The target is a GNAT family acetyltransferase from Bacillota, possibly just one domain of it: MHFSTDSNIPLNQLVNLYNDVGWSNYTTNPTKLKEAIINSLHVLSLWENETLIGLIRTVGDGVSIIYIQDLLILKPFQNKGLGSQLLTTTLNK

The starting binder is a nanobody: QVQLVESGGGVVQAGGSLRLSCAASGSISSNSIMAWYRQAPGNVRRLVAAITSGGRIINYEDSVRGRFTISRDNAENTVSLQMNSLKPEDTAIYYCNVQNVPPGRLGAEDSWGQGTQVTVSS

The two are predicted to dock like this:
Amino acid sequence: MHFSTDSNIPLNQLVNLYNDVGWSNYTTNPTKLKEAIINSLHVLSLWENETLIGLIRTVGDGVSIIYIQDLLILKPFQNKGLGSQLLTTTLNK
Amino acid sequence: QVQLVESGGGVVQAGGSLRLSCAASGSISSNSIMAWYRQAPGNVRRLVAAITSGGRIINYEDSVRGRFTISRDNAENTVSLQMNSLKPEDTAIYYCNVQNVPPGRLGAEDSWGQGTQVTVSS
């Protein structure tokens, strides 16, 4: 299990994560979703090997305001503190 | 597509043990997630346990934690569920699930077995 700050995430992994948690409206236009991730202020992803387990992204000016836009964990791995780890790690940056 | 076959279900007395096994045929990617779900009569299908391909991320439903153990054998393309200290409330149809995310394809490939009945009598 490892964290990554690389906002260039494979489309198949993004689509899988968003669809898994029921956010299928975000995956109707996968290219637009990927562009939104790339243009986010902060991106932190959680991986096991090549499997995207979770993602957090923030938006804002990085000075006056930082807003948590998305925080997702694959349903099978929810409720074991992974979302809190993503949040805490992102806020400490 | 992955085809899944469950085995190991049956009838057992409370306090007993069963081991479920699920054999996957077809190509399983190195980024797949394997899981067991269960559905009791009149209820929705709920997660029991899930395991990543590396085996390093494992999750259990709270009611089975400490009693059930999920394991996977990538060489045999199998996932197993060792169920100990069984209770009547564990009675359900247990389903094997594989979530595949192959490179170069959009959308998840979600495969389900037909289910195996587990009945725990008091």
């Amino acid at each position: 299990m490892h964290f990554s700050t690389d906002s260039n995430i494979p489309l198949n992994q993004l689509v899988n994560l968003y669809n898994d948690v029921g956010w299928s409206n975000y995956t109707t236009n996968p290219t637009k979703l990927k562009e939104a991730i790339i243009n986010s202020l902060h991106v932190l992803s959680l991986w096991e090997n090549e499997t995207l387990i979770g993602l957090i992204r923030t938006v804002g000016d990085g000075v006056s305001i930082i807003y948590i836009q998305d925080l997702l964990i694959l349903k099978p791995f929810q409720n074991k503190g992974l979302g809190s780890q993503l949040l805490t790690t992102t806020l400490n940056k | 597509q992955v085809q899944l076959v469950e085995s190991g279900g049956g009838v057992v007395q409370a306090g007993g043990s069963l081991r479920l096994s699920c054999a996957a045929s077809g190509s399983i990617s190195s980024n797949s997630i394997m899981a067991w779900y269960r559905q009791a009569p009149g209820n929705v299908r709920r997660l029991v346990a899930a395991i990543t391909s590396g085996g390093r991320i494992i999750n259990y439903e709270d009611s089975v934690r400490g009693r059930f153990t999920i394991s996977r054998d990538n060489a045999e393309n199998t996932v197993s569920l060792q169920m100990n200290s069984l209770k009547p409330e564990d009675t359900a149809i247990y389903y094997c699930n594989v979530q595949n995310v192959p490179p170069g394809r959009l959308g998840a490939e979600d495969s389900w077995g037909q289910g195996t009945q587990v009945t725990v009598s008091s």

Residues are numbered sequentially along each chain, not by an antibody scheme. The nanobody's CDR3 loop faces a helical part of the target that includes L11, N12, N16, D20 and P30. CDR1 and CDR2 meet the target's strand residues E48, T51 and I53 and its loop residues M1, E50, P76, F77, Q78 and K80. All structures and binding changes here come from a computational model, not from measurement.

Each mutant is made from the running best, initially the starting binder, and every swap is in the binder.

Problem: In deciding which designs to keep, should we expect T52→H to bind better or worse than the running best?

Solution: Worse, by prediction, so it is dropped. In CDR2, T52 hydrogen-bonds to the target's E48 and rests against E48 and F77. The mutant cannot be placed reliably on the target. The larger histidine ring may fit poorly among its present neighbours.

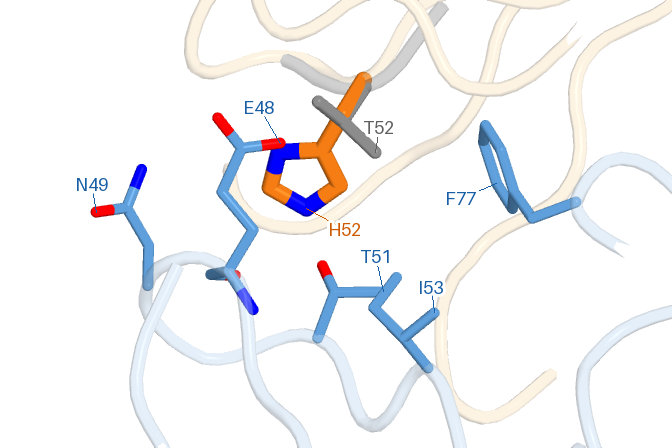
T52→H overlaid on the earlier pose near the target's E48, T51 and F77, with the old side chain gray, the new one orange and target residues blue. Only one of the repeated predictions is pictured each time, with dashes for its possible hydrogen bonds; the text goes by what most predictions agree on, which may be fewer bonds.

Problem: Would I57→L make the binder better?

Solution: Probably, yes, and it becomes the running best. This CDR2 leucine keeps isoleucine's contacts with the target's M1, I53 and F77. The target's E48 loses that contact, along with hydrogen bonds from the binder's T52 and R56. These losses do not explain a gain, but leucine branches farther from the backbone and may suit the hydrophobic patch better.

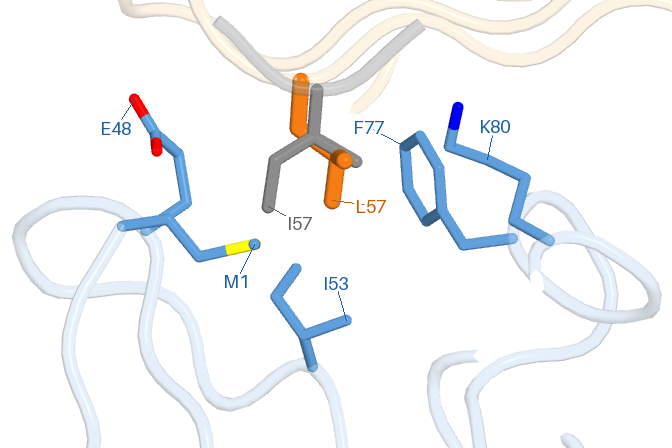
I57→L beside the target's M1, E48, I53 and F77.

Problem: Pick the word for the predicted binding of T52→H with I58→T: stronger or weaker?

Solution: Stronger, and both swaps are kept. H52 gives up threonine's contact with the target's F77, stays against E48, and touches and hydrogen-bonds to T51. The binder's N31 also gains a hydrogen bond to that threonine. T58 preserves a backbone hydrogen bond to the target's K80. Histidine's earlier setback suggests that it depends on L57, T58 or both, though the credit here cannot be divided.

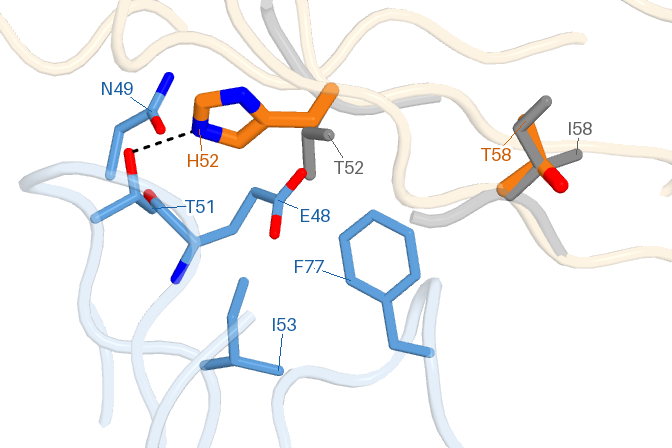
T52→H and I58→T, with the target's E48, T51 and F77.

Problem: Does combining N31→I, H52→T and L57→I bring about stronger predicted binding?

Solution: No, it weakens greatly, and the mutant is discarded. In CDR1, N31 touches the target's E50 and hydrogen-bonds to T51, whereas I31 makes no lasting contact. T52 bonds to the target's E48 instead of T51, and I57 loses leucine's contact with I53 and backbone bond to E48. Losing the bonds to the target's T51 is one plausible cause.

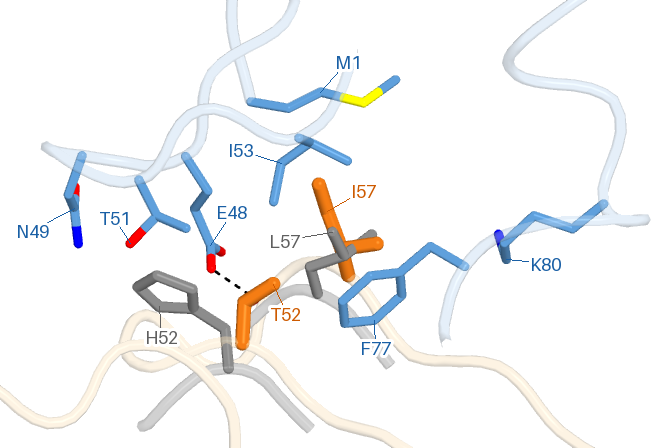
L57→I and H52→T near the target's M1, E48, T51, I53 and F77.

Problem: What consequence do H52→Y, N59→Y and V101→T together have for predicted binding?

Solution: It becomes much weaker, so none is kept. The swaps disturb H52's bond to the target's T51, the bonds from N59 in CDR2 to the backbone of the target's P76 and Q78, and the contact between V101 in CDR3 and the target's N16. No dependable pose emerges. The tyrosines may be too bulky, but no swap can be blamed individually.

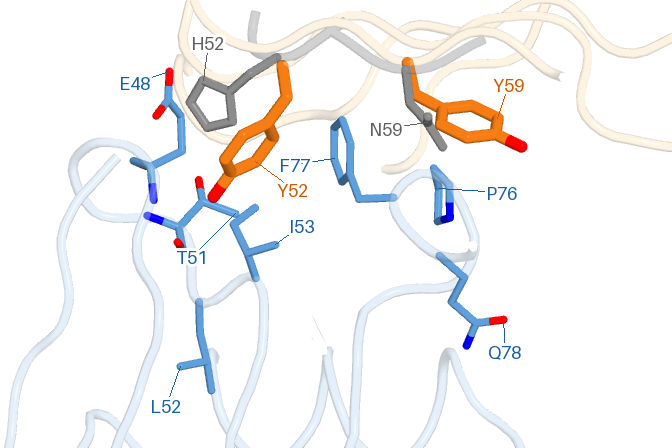
N59→Y and H52→Y overlaid on the earlier pose by the target's T51, P76, F77 and Q78.

Problem: Should we expect P102→L to bind better or worse than the running best?

Solution: Far worse, in the model, and proline stays. This CDR3 residue hydrogen-bonds through its backbone to the target's N12, and with leucine the binder's position becomes uncertain. Leucine has the backbone atoms for the same bond, so the contacts leave the loss unexplained.

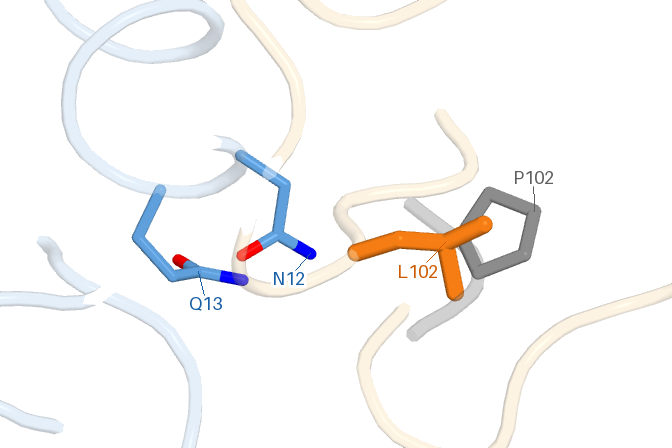
P102→L overlaid on the earlier pose beside the target's N12 and Q13.

Problem: Would Q99→R improve the binder?

Solution: Probably, yes, and it is carried forward. In CDR3, Q99 hydrogen-bonds to the target's N16 and D20. Arginine replaces these bonds with a salt bridge to D20, while the binder's L106 shifts from the target's N12 to P30. Pairing a long, positive side chain with the negative aspartate is the likely benefit.

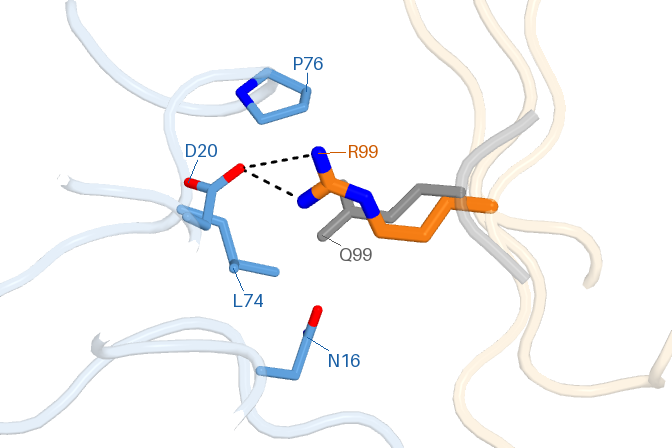
Q99→R near the target's N16 and D20.

Problem: Is binding predicted to be stronger or weaker with A50→L, L57→D and L106→M?

Solution: Much weaker, and all are dropped. The binder's A50, in CDR2, sits against the target's P76 and F77, L57 covers the patch around I53, and L106, in CDR3, meets L11 and P30. The mutant finds no convincing placement. Crowding at position 50 or charge on a hydrophobic patch could each be responsible.

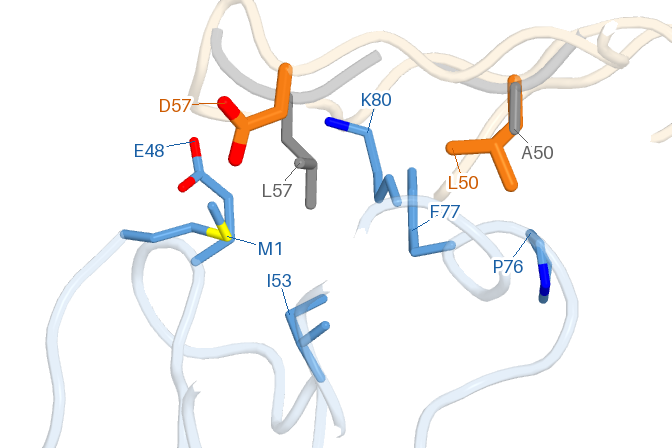
L57→D and A50→L overlaid on the earlier pose by the target's M1, I53, P76 and F77.

Problem: Does G107→R with A108→P give stronger modelled binding than the running best?

Solution: No, it weakens, and neither is kept. These CDR3 positions originally only graze the target's V15 and N16, respectively. The new residues press against them, and the binder's L106 also reaches V15. The added contact does not account for the loss, though replacing flexible glycine and adding rigid proline might strain the loop.

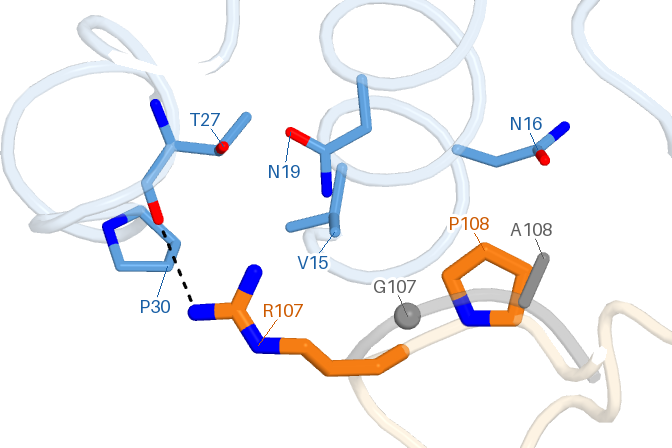
G107→R and A108→P near the target's V15, N16 and N19.

Problem: What does N59→D do to predicted binding?

Solution: It becomes far weaker, so asparagine stays. N59 lies against the target's F77 and K80 and hydrogen-bonds to the backbone of P76 and Q78. Aspartate yields no trustworthy pose. It has nearly the same shape but lacks the amide NH₂, which suggests that donating hydrogen bonds to backbone carbonyls is what matters.

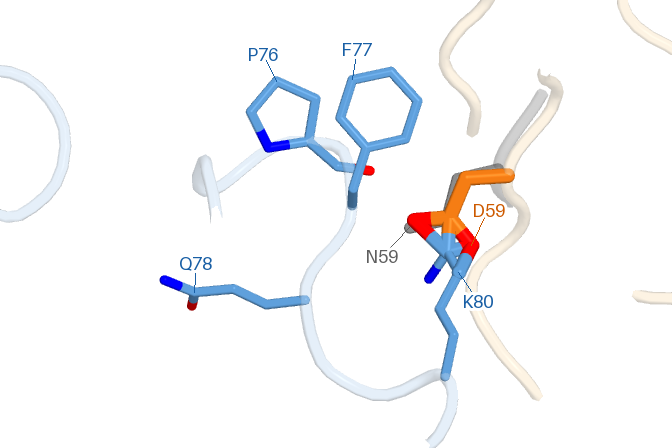
N59→D beside the target's P76, F77, Q78 and K80.

Problem: Should we expect S30→R to bind better or worse than the running best?

Solution: Neither; the prediction is about the same, and the swap is not adopted. In CDR1, S30 has no consistent partner, while arginine forms a salt bridge with the target's E50. At the edge of the interface, that pairing may barely repay the cost of displacing water and restraining a flexible side chain.

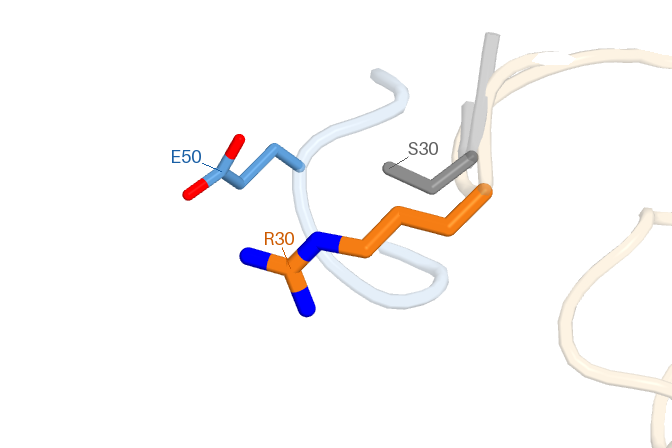
S30→R and the target's E50.

Problem: Would R99→W make the binder better?

Solution: Probably not; it looks far worse, and arginine stays. Tryptophan cannot form the salt bridge to the target's D20, and the model cannot settle on a pose. A bulky, neutral ring seems ill suited to a polar spot that accepts glutamine and favors arginine.

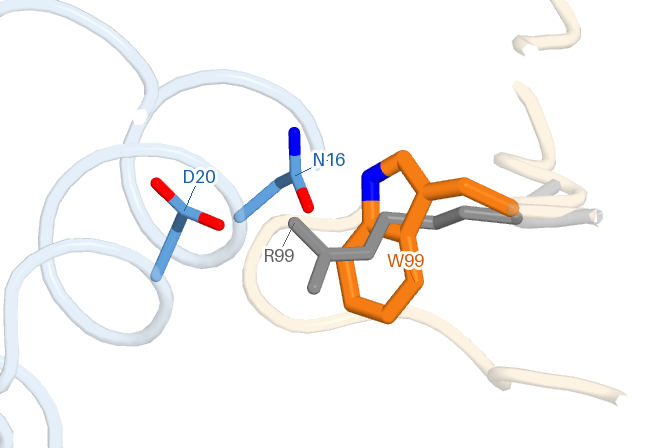
R99→W overlaid on the earlier pose near the target's N16 and D20.

Problem: Pick the word for the predicted binding of T58→Q with N59→L: stronger or weaker?

Solution: Weaker, by a wide margin, and both are discarded. No reliable complex appears. Glutamine could in principle keep T58's backbone bond to the target's K80, but leucine's side chain cannot reproduce N59's bonds to the target's P76 and Q78. That makes position 59 the likelier cause.

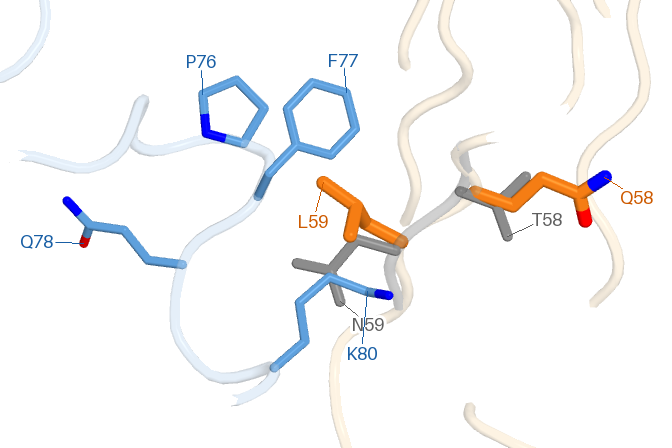
N59→L and T58→Q overlaid on the earlier pose by the target's P76, Q78 and K80.

Problem: Do N59→W, V101→H and P103→A bring about stronger predicted binding?

Solution: No, it weakens sharply, and none is retained. Besides removing N59's amide, the swaps alter V101, which contacts the target's N12 and N16, and P103, a CDR3 residue that just brushes N12. The mutant's placement is uncertain. The loss fits the other replacements of N59, although the CDR3 swaps may contribute.

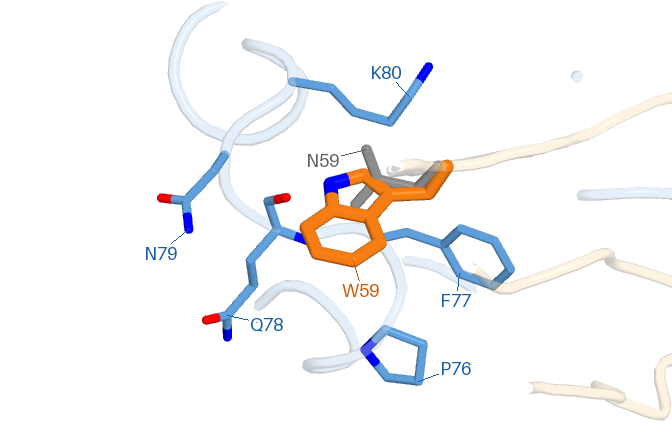
N59→W overlaid on the earlier pose beside the target's P76, F77, Q78 and K80.

Problem: What consequence do V101→L, P102→Y and G107→N have for predicted binding?

Solution: It becomes stronger, and this is the new running best. L101 stays against the target's N16 but loses valine's contacts with N12. Y102 keeps the backbone bond to N12, so proline is not essential to it. N107 lightly touches the target's V15 and N19. Elsewhere, the binder's R99 gains a hydrogen bond to N16 and L106 reaches V15, while N31 loses its backbone bond to the target's T51. CDR3 may sit better as a whole, but no single swap can take the credit.

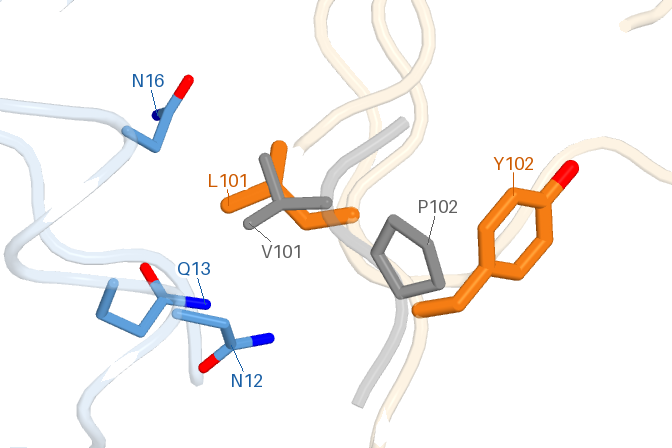
V101→L and P102→Y near the target's N12, Q13 and N16.

Problem: Should we expect I33→L with A50→L to bind better or worse than the running best?

Solution: Far worse, by prediction, so both are dropped. The binder's I33, in CDR1, and A50 both rest on the target's P76 and F77, and the mutant has no well-defined pose. Both mutants containing L50 fare badly, suggesting limited room there, although that swap is never tested alone.

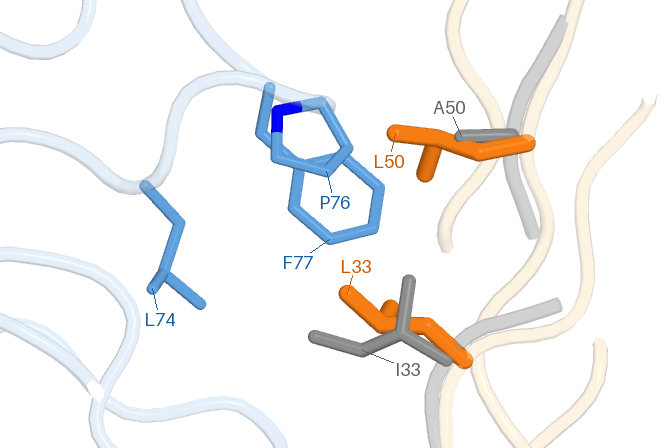
I33→L and A50→L overlaid on the earlier pose by the target's L74, P76 and F77.

Problem: Would I33→V, I51→L and R105→F make the binder better?

Solution: Probably not; it looks worse and is set aside. V33 still meets the target's P76 and F77. L51 in CDR2 and F105 in CDR3 only skim the target's F77 and N12, like their predecessors. Elsewhere, CDR2 gains backbone bonds to the target's E48 and N49, but the binder loses R56's salt bridge to E48, R99's bond to N16 and Y102's bond to N12. These indirect losses may outweigh the gains.

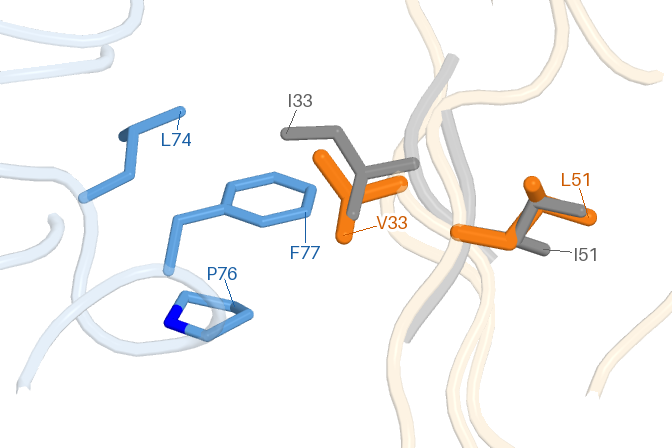
I33→V and I51→L near the target's L74, P76 and F77.

Problem: Is binding predicted to be stronger or weaker with L57→I and A108→S?

Solution: Much weaker, and neither is kept. Isoleucine still touches the target's M1, E48 and F77 but loses I53, while S108, like alanine, hardly meets the target's N16. Given leucine's earlier advantage as a lone swap, position 57 is the likelier cause.

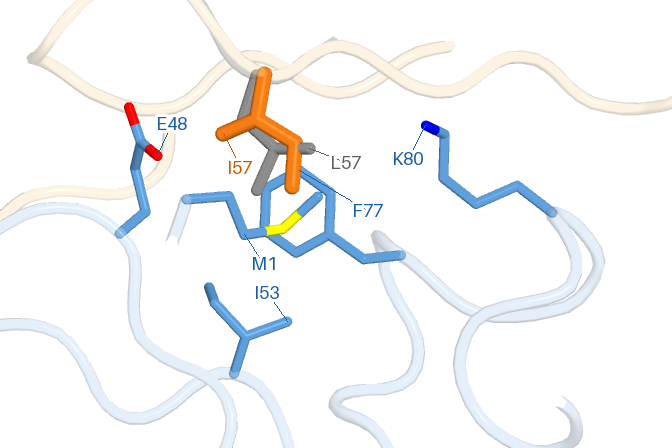
L57→I beside the target's M1, E48, I53 and F77.

The best design overall carries T52→H, I57→L, I58→T, Q99→R, V101→L, P102→Y and G107→N. It has a confidently modelled interface and is predicted to bind far better than the starting binder: QVQLVESGGGVVQAGGSLRLSCAASGSISSNSIMAWYRQAPGNVRRLVAAIHSGGRLTNYEDSVRGRFTISRDNAENTVSLQMNSLKPEDTAIYYCNVRNLYPGRLNAEDSWGQGTQVTVSS

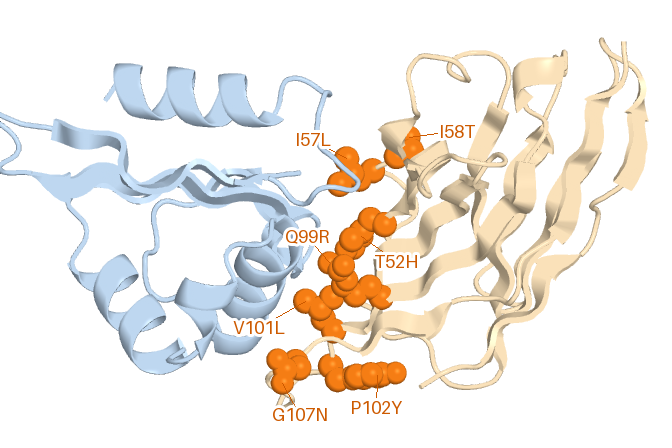
The final complex, with the target pale blue, the binder pale orange and side chains that differ from the start as orange spheres.

Against this target, the predictions favor leucine at binder position 57 over the target's M1, I53 and F77, asparagine at 59 bonding to the backbone of P76 and Q78, and arginine at 99 pairing with D20. These positions have the clearest support from lone swaps.

With less direct support, they favor the binder's I33 and small A50 against the target's P76 and F77, and hydrogen-bonding N31 and H52 at the target's T51, with H52 accompanied by L57 and T58. The binder's R56 supplies a positive partner for the target's E48. In CDR3, the combination of L101, Y102 and N107 is preferred, with a backbone bond to the target's N12 and hydrophobic L106 against L11, V15 and P30.

The predictions argue against replacing the binder's N59, returning to isoleucine at 57, or introducing tryptophan at 99 or leucine alone at 102. More tentatively, they disfavor bulk at 50 and negative charge at 57. An extra contact or salt bridge at the edge of the site does not by itself promise better modelled binding.